Nanobody substitutions at the surface of a CesT family chaperone

The nanobody covers a patch of loops, strands and helix on its target, a Tir chaperone protein (CesT) family protein. The patch mixes aromatic and aliphatic side chains with polar and acidic ones. All structures and binding outcomes here are computed rather than measured, and reflect how a model rates each interface.

Target sequence: MKSRIIVETYVKVFDGFVDFFEFQGEERRLDQIEGALVLSINGKSLIDQSMFDYVDDLWSYLSEGLLKVSEGQAFSCFFPDQPIEVKLTPANGRLQVSVNCHSEVSVAADKDEFVRVMSEHARKFFTRLQEIEPGAKGTCDYALGHLNKIRR

Starting nanobody: QVQLQESGGGLVQPGSSLRLSCAASGFVEYGPAMHWVRQAPGKGPEWVSIIYSGNGYTNYATSVKGRFSISRDNPSKTLYLQMNSLRPEDSAVYYCARWHASKQELPKHGVVQYRGQGTQVTVSS

Folding the sequences together gives this model.
């Protein structure tokens, strides 16, 4: 049975958030983006807007992790500017997804579905970022390089 | 250049309260996470508290849990530490600091990268 995975990416503006894909690329640099990755699996929230960080860096870490997980390897990383740990642990076609911030939240998901949904979102993120911020080319090339190795 | 300026320390009696402030400057933005660290004479640094981005998540060292409260005001880029029920063992120089994860292949660890000159808290009869 497929897991229900919802992922969204936001840019922090003032003390609020704008959906990254609705953001118009204002006259500011976007080569280190303060924003939020929002993730829920089967209705359980693992990452929310209160966990904002440099979301472009976070997605680049996760792009590497998605490749490793697609190849059956475990992955873990911290958020770029705070000690929030993301762990991805594959086992028997399942994936344990764990985020440890104030407390640990952990959900099992279908591995292939998680990798498909997250990598599709990450590709859209970096493709759009590259269009609106040429200065982000290095980060986008690095992340897309990993994502492009994932079998579809 | 990144600057962190702590204030609000002083000499107080046991059981008293103090509120420390930390003003940040020199950053493009204030940053998602902030810490309080303290150092007593003759001892190494002791981590006290963290506030993550947003107001939903905080954590504390066991020695201060229930007595200290960390908060931040994002518009003013100011970090606070409310210290209640102070004890002589809380005497130290208190510093605010920032976390920074490595940007190497996998960011598996971070360091407290910036801190100010600190503010002295002395709890004595």
């Amino acid at each position: 049975m497929k897991s229900r995975i919802i992922v969204e990416t936001y840019v922090k503006v003032f003390d609020g958030f704008v959906d990254f894909f609705e953001f118009q690329g204002e006259e500011r640099r976007l080569d280190q983006i303060e924003g939020a990755l929002v993730l829920s699996i089967n209705g359980k929230s693992l990452i929310d807007q209160s966990m904002f960080d440099y979301v472009d860096d976070l997605w680049s870490y996760l792009s590497e992790g998605l490749l490793k997980v697609s190849e059956g390897q475990a992955f873990s990383c911290f958020f770029p500017d705070q000690p929030i740990e993301v762990k991805l642990t594959p086992a028997n076609g399942r994936l344990q997804v764990s985020v440890n911030c104030h407390s640990e939240v952990s959900v099992a998901a279908d591995k292939d579905e998680f990798v498909r949904v997250m990598s599709e979102h990450a590709r859209k993120f970096f493709t759009r970022l590259q269009e609106i911020e040429p200065g982000a080319k290095g980060t986008c090339d690095y992340a897309l390089g990993h994502l492009n190795k994932i079998r579809r | 250049q990144v600057q962190l300026q702590e204030s609000g320390g002083g000499l107080v009696q046991p059981g008293s309260s103090l509120r420390l402030s930390c003003a940040a400057s020199g950053f493009v933005e204030y940053g998602p996470a902030m810490h309080w660290v303290r150092q007593a004479p003759g001892k190494g640094p002791e981590w006290v508290s963290i506030i993550y981005s947003g107001n939903g998540y905080t954590n504390y060292a066991t020695s201060v849990k229930g007595r200290f409260s960390i908060s931040r005001d994002n518009p003013s880029k100011t970090l606070y530490l409310q210290m209640n029920s102070l004890r002589p063992e809380d005497s130290a120089v208190y510093y605010c600091a920032r976390w920074h994860a490595s940007k190497q292949e996998l960011p598996k660890h971070g360091v407290v990268q910036y801190r100010g000159q600190g503010t002295q808290v002395t709890v004595s009869s």

Residues are numbered sequentially along each chain, not by an antibody scheme. Each step modifies the incumbent, the best design so far, and is compared with it.

In step 1, P32G+L106P raises predicted affinity, and the variant becomes the incumbent. The starting nanobody cannot be placed reliably on the target. In the variant, the backbone of Gly32 in CDR1 hydrogen-bonds to target Asp81, and Pro106 in CDR3 rests against target Cys77. Glycine may free one loop to reach the aspartate while proline stiffens the other, but their contributions cannot be separated.

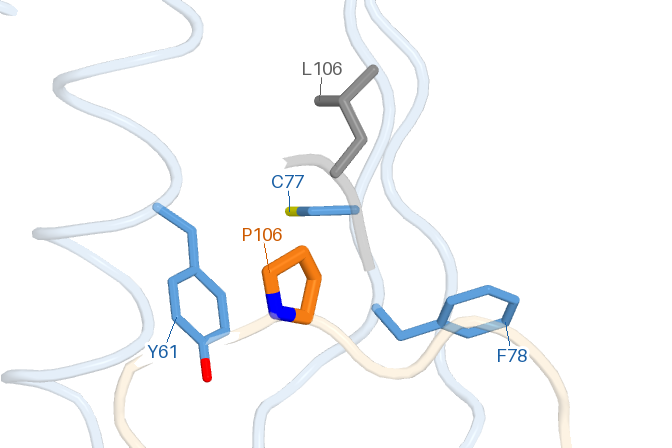
L106P near target Tyr61, Cys77 and Phe78, with the old binder laid onto the new pose (old side chain gray, new one orange, target residues blue). The close-ups each come from a single predicted structure, whose polar contacts are dashed; a bond that most other predictions lack is treated as absent in the text.

Step 2, Y52F+W99A, makes the modelled interaction far weaker and is discarded. In the incumbent, CDR2 Tyr52 lies against target Gln82, Pro83, Ile84, Cys101 and His102 and hydrogen-bonds to the Cys101 backbone. CDR3 Trp99 covers target Phe78 and Asp81 through Pro83. The variant has no dependable pose, which could reflect loss of the tyrosine hydroxyl, the broad indole ring or both.

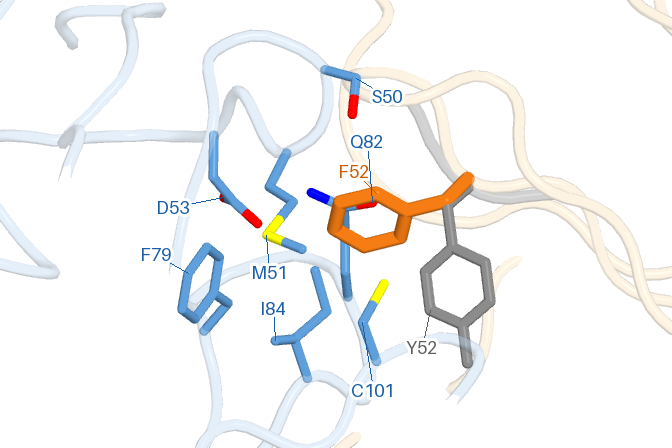
Y52F overlaid on the earlier pose, near target Gln82, Ile84 and Cys101.

With Y57F+R98L in step 3, predicted affinity falls sharply and the incumbent stays. CDR2 Tyr57 hydrogen-bonds to target Asp48 and contacts Met51, Cys101 and His102, while CDR3 Arg98 forms a salt bridge with target Asp81. Each substitution removes a polar partner for a carboxylate, and either could explain why the variant's placement is uncertain.

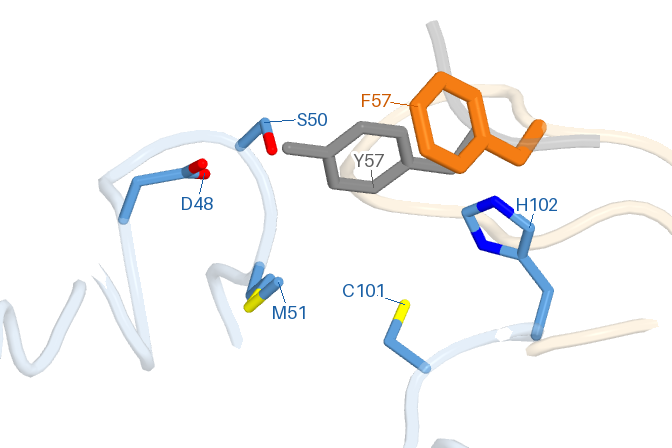
Y57F among target Asp48, Met51, Cys101 and His102.

Step 4, Y30F+G32L, is inferior by the score and is not kept. CDR1 Tyr30 sits against target Lys12, Val13, Phe14, Glu34 and Phe52 and hydrogen-bonds to the Phe14 backbone. Phenylalanine lacks the hydroxyl for that bond, and leucine may hinder the approach of the binder's position 32 backbone to target Asp81. No reliable pose is available to distinguish these explanations.

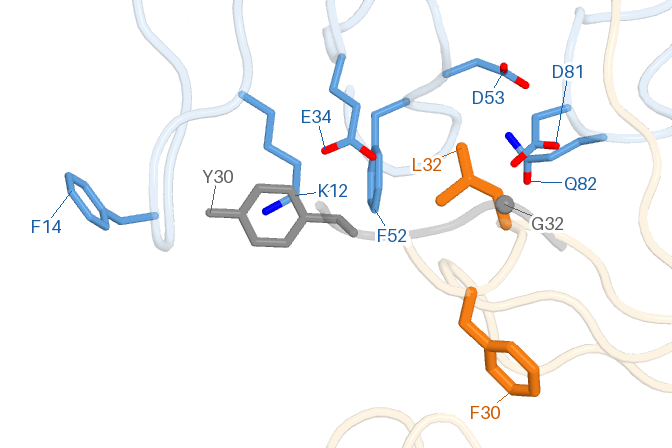
Y30F+G32L with target Lys12, Phe14, Glu34, Phe52 and Asp81.

A33R, in step 5, is predicted to diminish binding greatly and is rejected. CDR1 Ala33 makes a backbone-to-backbone hydrogen bond with target Asp81 and fits against Gln82. Main chains this close probably leave little room for arginine, and the variant finds no settled position on the target.

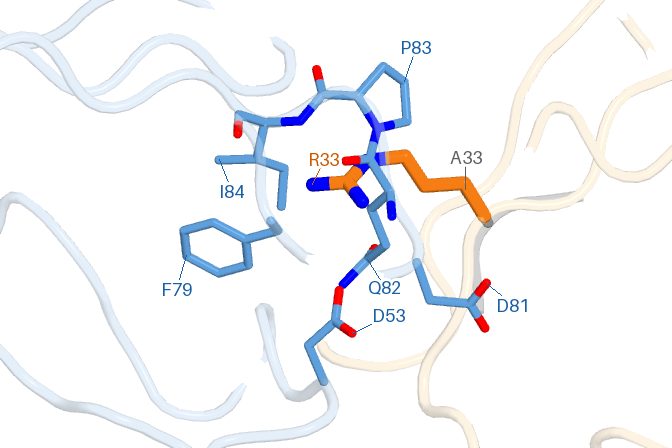
A33R superimposed on the earlier pose, beside target Asp81, Gln82 and Pro83.

In step 6, S53N+W99A is expected to hurt binding severely, so the incumbent stands. CDR2 Ser53 nestles against target Phe52 and hydrogen-bonds to Gln82 and to the backbone of Ser50 and Phe52. The longer asparagine may not fit this network. However, both variants containing W99A lack a credible pose, so loss of the tryptophan could suffice.

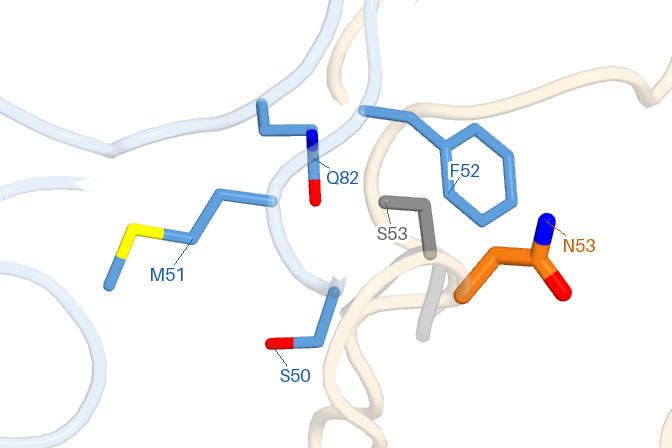
S53N laid onto the earlier pose, with target Ser50, Phe52 and Gln82.

Step 7, G54N+R98Q, is far inferior by the score and is dropped. CDR2 Gly54 shares a main-chain hydrogen bond with target Ser50, which asparagine might disturb. Glutamine at binder position 98 is polar but neutral and cannot preserve the salt bridge to target Asp81. The variant's binding mode is unresolved, and neither substitution can be singled out.

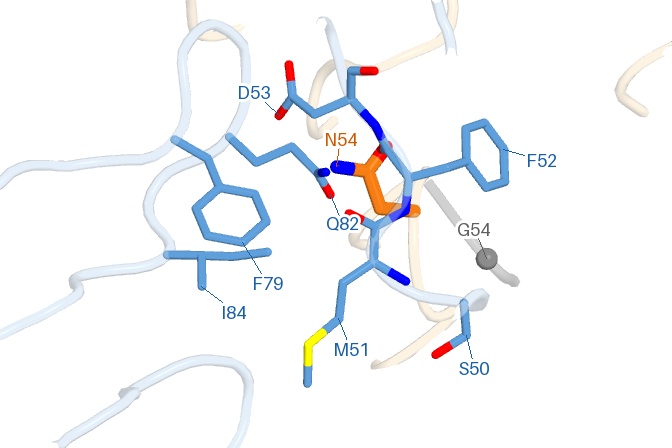
G54N overlaid on the earlier pose, near target Ser50, Met51 and Phe52.

For E29R+G32Y in step 8, the modelled interaction gets much weaker and the incumbent is retained. CDR1 Glu29 lies near the like charge of target Glu34, so reversing its charge might seem favorable, yet the variant cannot be positioned with confidence. As in step 4, a bulky residue replaces binder Gly32 and may obstruct its backbone bond to target Asp81, although Arg29 could also be responsible.

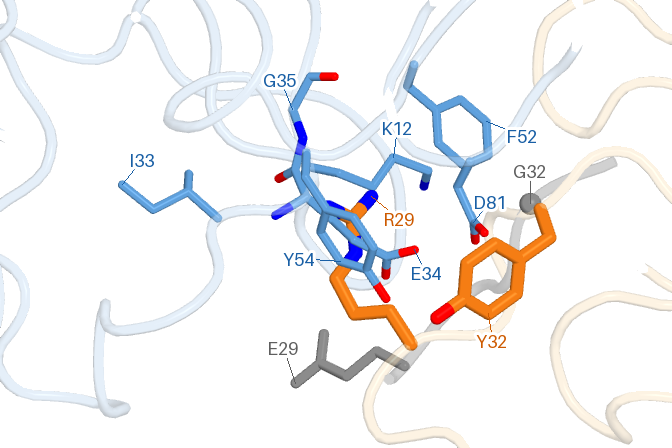
E29R+G32Y placed on the earlier pose, with target Glu34, Phe52, Tyr54 and Asp81.

Step 9 is R98G alone, and predicted affinity falls steeply, leaving the incumbent in place. Glycine removes the side chain that pairs with target Asp81, and no trustworthy pose remains. It may also loosen the base of CDR3, but lost positive charge is an explanation that fits the leucine, glutamine and glycine variants alike.

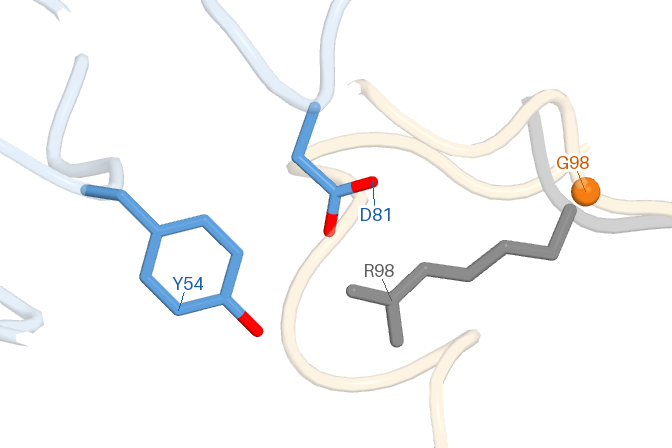
R98G superimposed on the earlier pose, near target Tyr54 and Asp81.

G31R, in step 10, is predicted to boost binding greatly and is carried forward. CDR1 Gly31 offers only a backbone hydrogen bond to target Glu34. Arg31 lies along target Glu34 and Tyr54, hydrogen-bonds to Tyr54 and forms a salt bridge with Asp81, suggesting that a long cationic side chain suits this acidic, aromatic patch. Elsewhere, binder Tyr57 settles against target Asp48, and binder Glu105 and Pro106 reach target Tyr61. Binder Tyr30 gives up its contact with target Lys12 and its hydrogen bonds to Phe14 and Glu34, losses that the gains apparently outweigh.

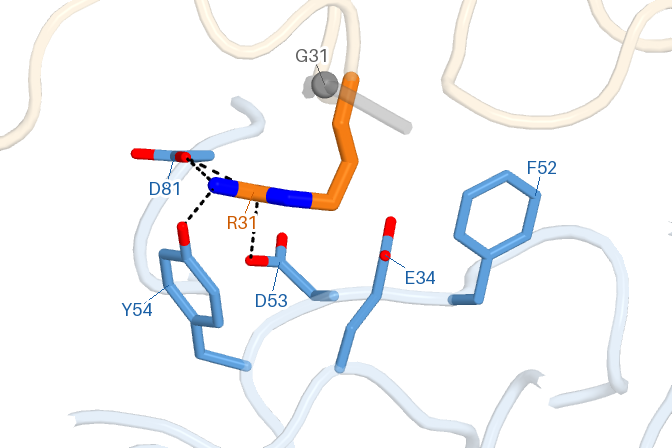
G31R with target Glu34, Tyr54 and Asp81.

In step 11, R31Y+N59E makes the modelled interaction much weaker and is set aside. Unlike arginine, binder Tyr31 keeps no persistent contact with the target. CDR2 Asn59 contacts target His102 and hydrogen-bonds to its backbone, whereas Glu59 only grazes it. The pose shifts: binder Arg98 gains a hydrogen bond to target Tyr54, but binder Tyr52 and Tyr57 part from target His102 and Asp48, respectively. Both substitutions make the nanobody more negative, which plausibly suits this acidic site poorly.

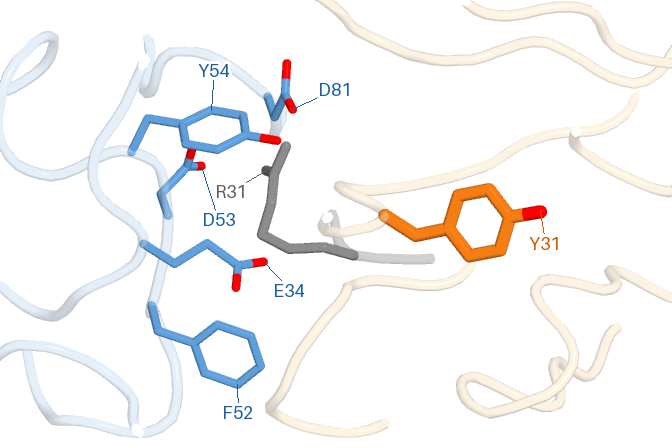
R31Y near target Glu34, Tyr54 and Asp81.

Step 12, R31N+S53M, is far inferior by the score and is not adopted. Asparagine is neutral and probably too short to reproduce the contacts of Arg31 with target Tyr54 and Asp81. Methionine replaces the hydroxyl of Ser53 with nonpolar bulk beside target Phe52 and Gln82. Either change could account for the absence of a well-defined pose.

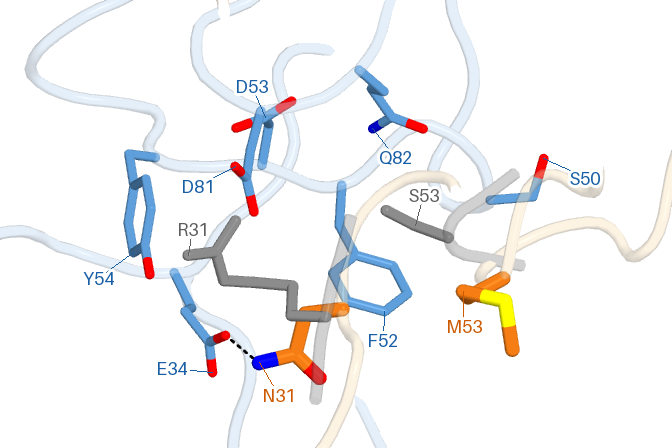
R31N+S53M among target Glu34, Phe52, Tyr54, Asp81 and Gln82.

E29W, in step 13, is expected to hurt binding badly, and the incumbent remains. Binder Glu29 now only brushes target Tyr54, yet with tryptophan there the nanobody cannot be placed reliably. The contacts do not explain so large an effect.

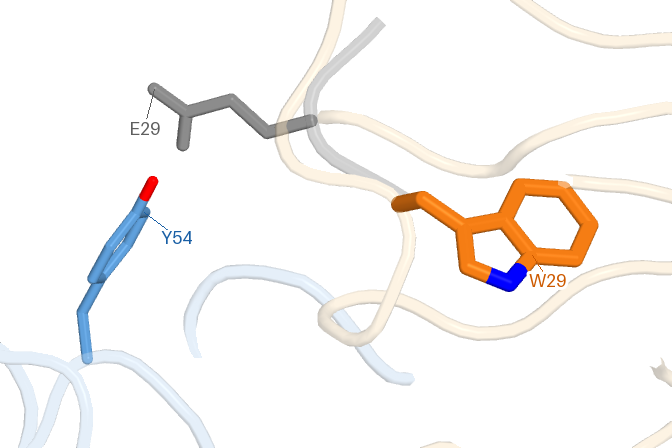
E29W laid onto the earlier pose, beside target Tyr54.

With G54S+G56T in step 14, predicted affinity rises and the variant becomes the incumbent. In CDR2, Ser54 loses the main-chain bond that glycine makes with target Ser50 and only skims Ser50 and Phe52. Thr56, replacing a glycine with no lasting contact, both leans on target Ser50 and hydrogen-bonds to it. Binder Ala33 and Tyr57 also gain packing against target Pro83 and Cys101, respectively. The loop appears to exchange one hold on Ser50 for another, though neither substitution is tested alone.

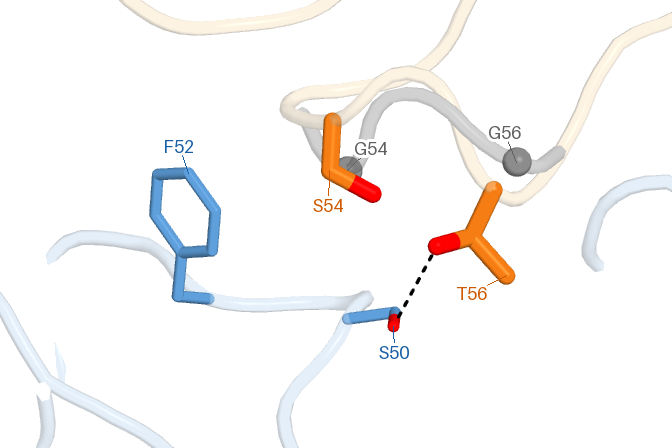
G54S+G56T beside target Ser50 and Phe52.

Step 15, W99P+K108E, is predicted to diminish binding sharply and is rejected. Proline removes the indole that covers target Phe78 and Asp81 through Pro83, and it may distort CDR3. In the same loop, Lys108 hydrogen-bonds to the backbone of target Ser76, whereas a glutamate side chain cannot donate such a bond and adds negative charge. The variant has no dependable pose, and either substitution may be the cause.

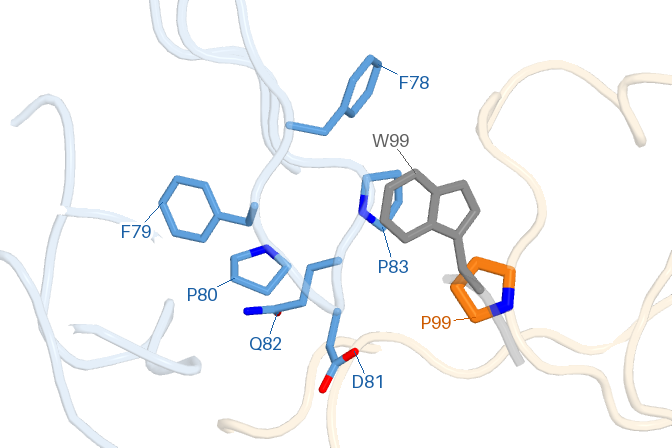
W99P overlaid on the earlier pose, with target Phe78 through Pro83.

The best design overall is that of step 14, which carries G31R+P32G+G54S+G56T+L106P. Its predicted affinity is far above that of the starting nanobody, and its interface is modelled with confidence.

Final nanobody: QVQLQESGGGLVQPGSSLRLSCAASGFVEYRGAMHWVRQAPGKGPEWVSIIYSSNTYTNYATSVKGRFSISRDNPSKTLYLQMNSLRPEDSAVYYCARWHASKQEPPKHGVVQYRGQGTQVTVSS

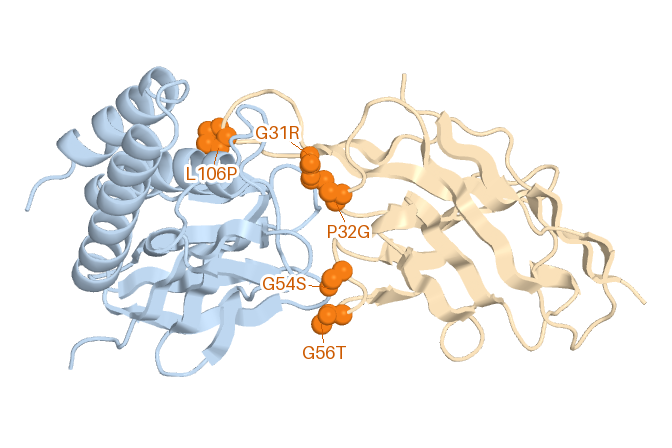
The whole final complex, with the target pale blue, the binder pale orange and side chains that differ from the start as orange spheres.

The predictions favor a binder that surrounds the target segment from Phe78 to Ile84 and brings positive charge to the nearby acids. In CDR1, this means arginine at 31, which in the final model bonds to target Tyr54 and makes its salt bridge with Glu34 rather than Asp81. Small residues at binder positions 32 and 33 appear to let the backbone approach target Asp81. In CDR3, Arg98 is favored, although its earlier salt bridge is not among the final contacts. Trp99 supplies a broad aromatic face, Pro106 and Pro107 sit against target Tyr61, and Lys108 bonds to the backbone of target Ser76.

In CDR2, the favored pattern is tyrosine at 52 and 57 for combined packing and hydrogen bonding, with compact polar residues at 53, 54, 56 and 59. Support for these choices, as for positions 32, 99, 106 and 108, comes from modelled contacts and paired substitutions only. The predictions argue against bulk at binder positions 32, 33 and 53, tryptophan at 29, loss of the ring at 99, neutral replacements for Arg31 or Arg98, and added acidic residues facing this surface.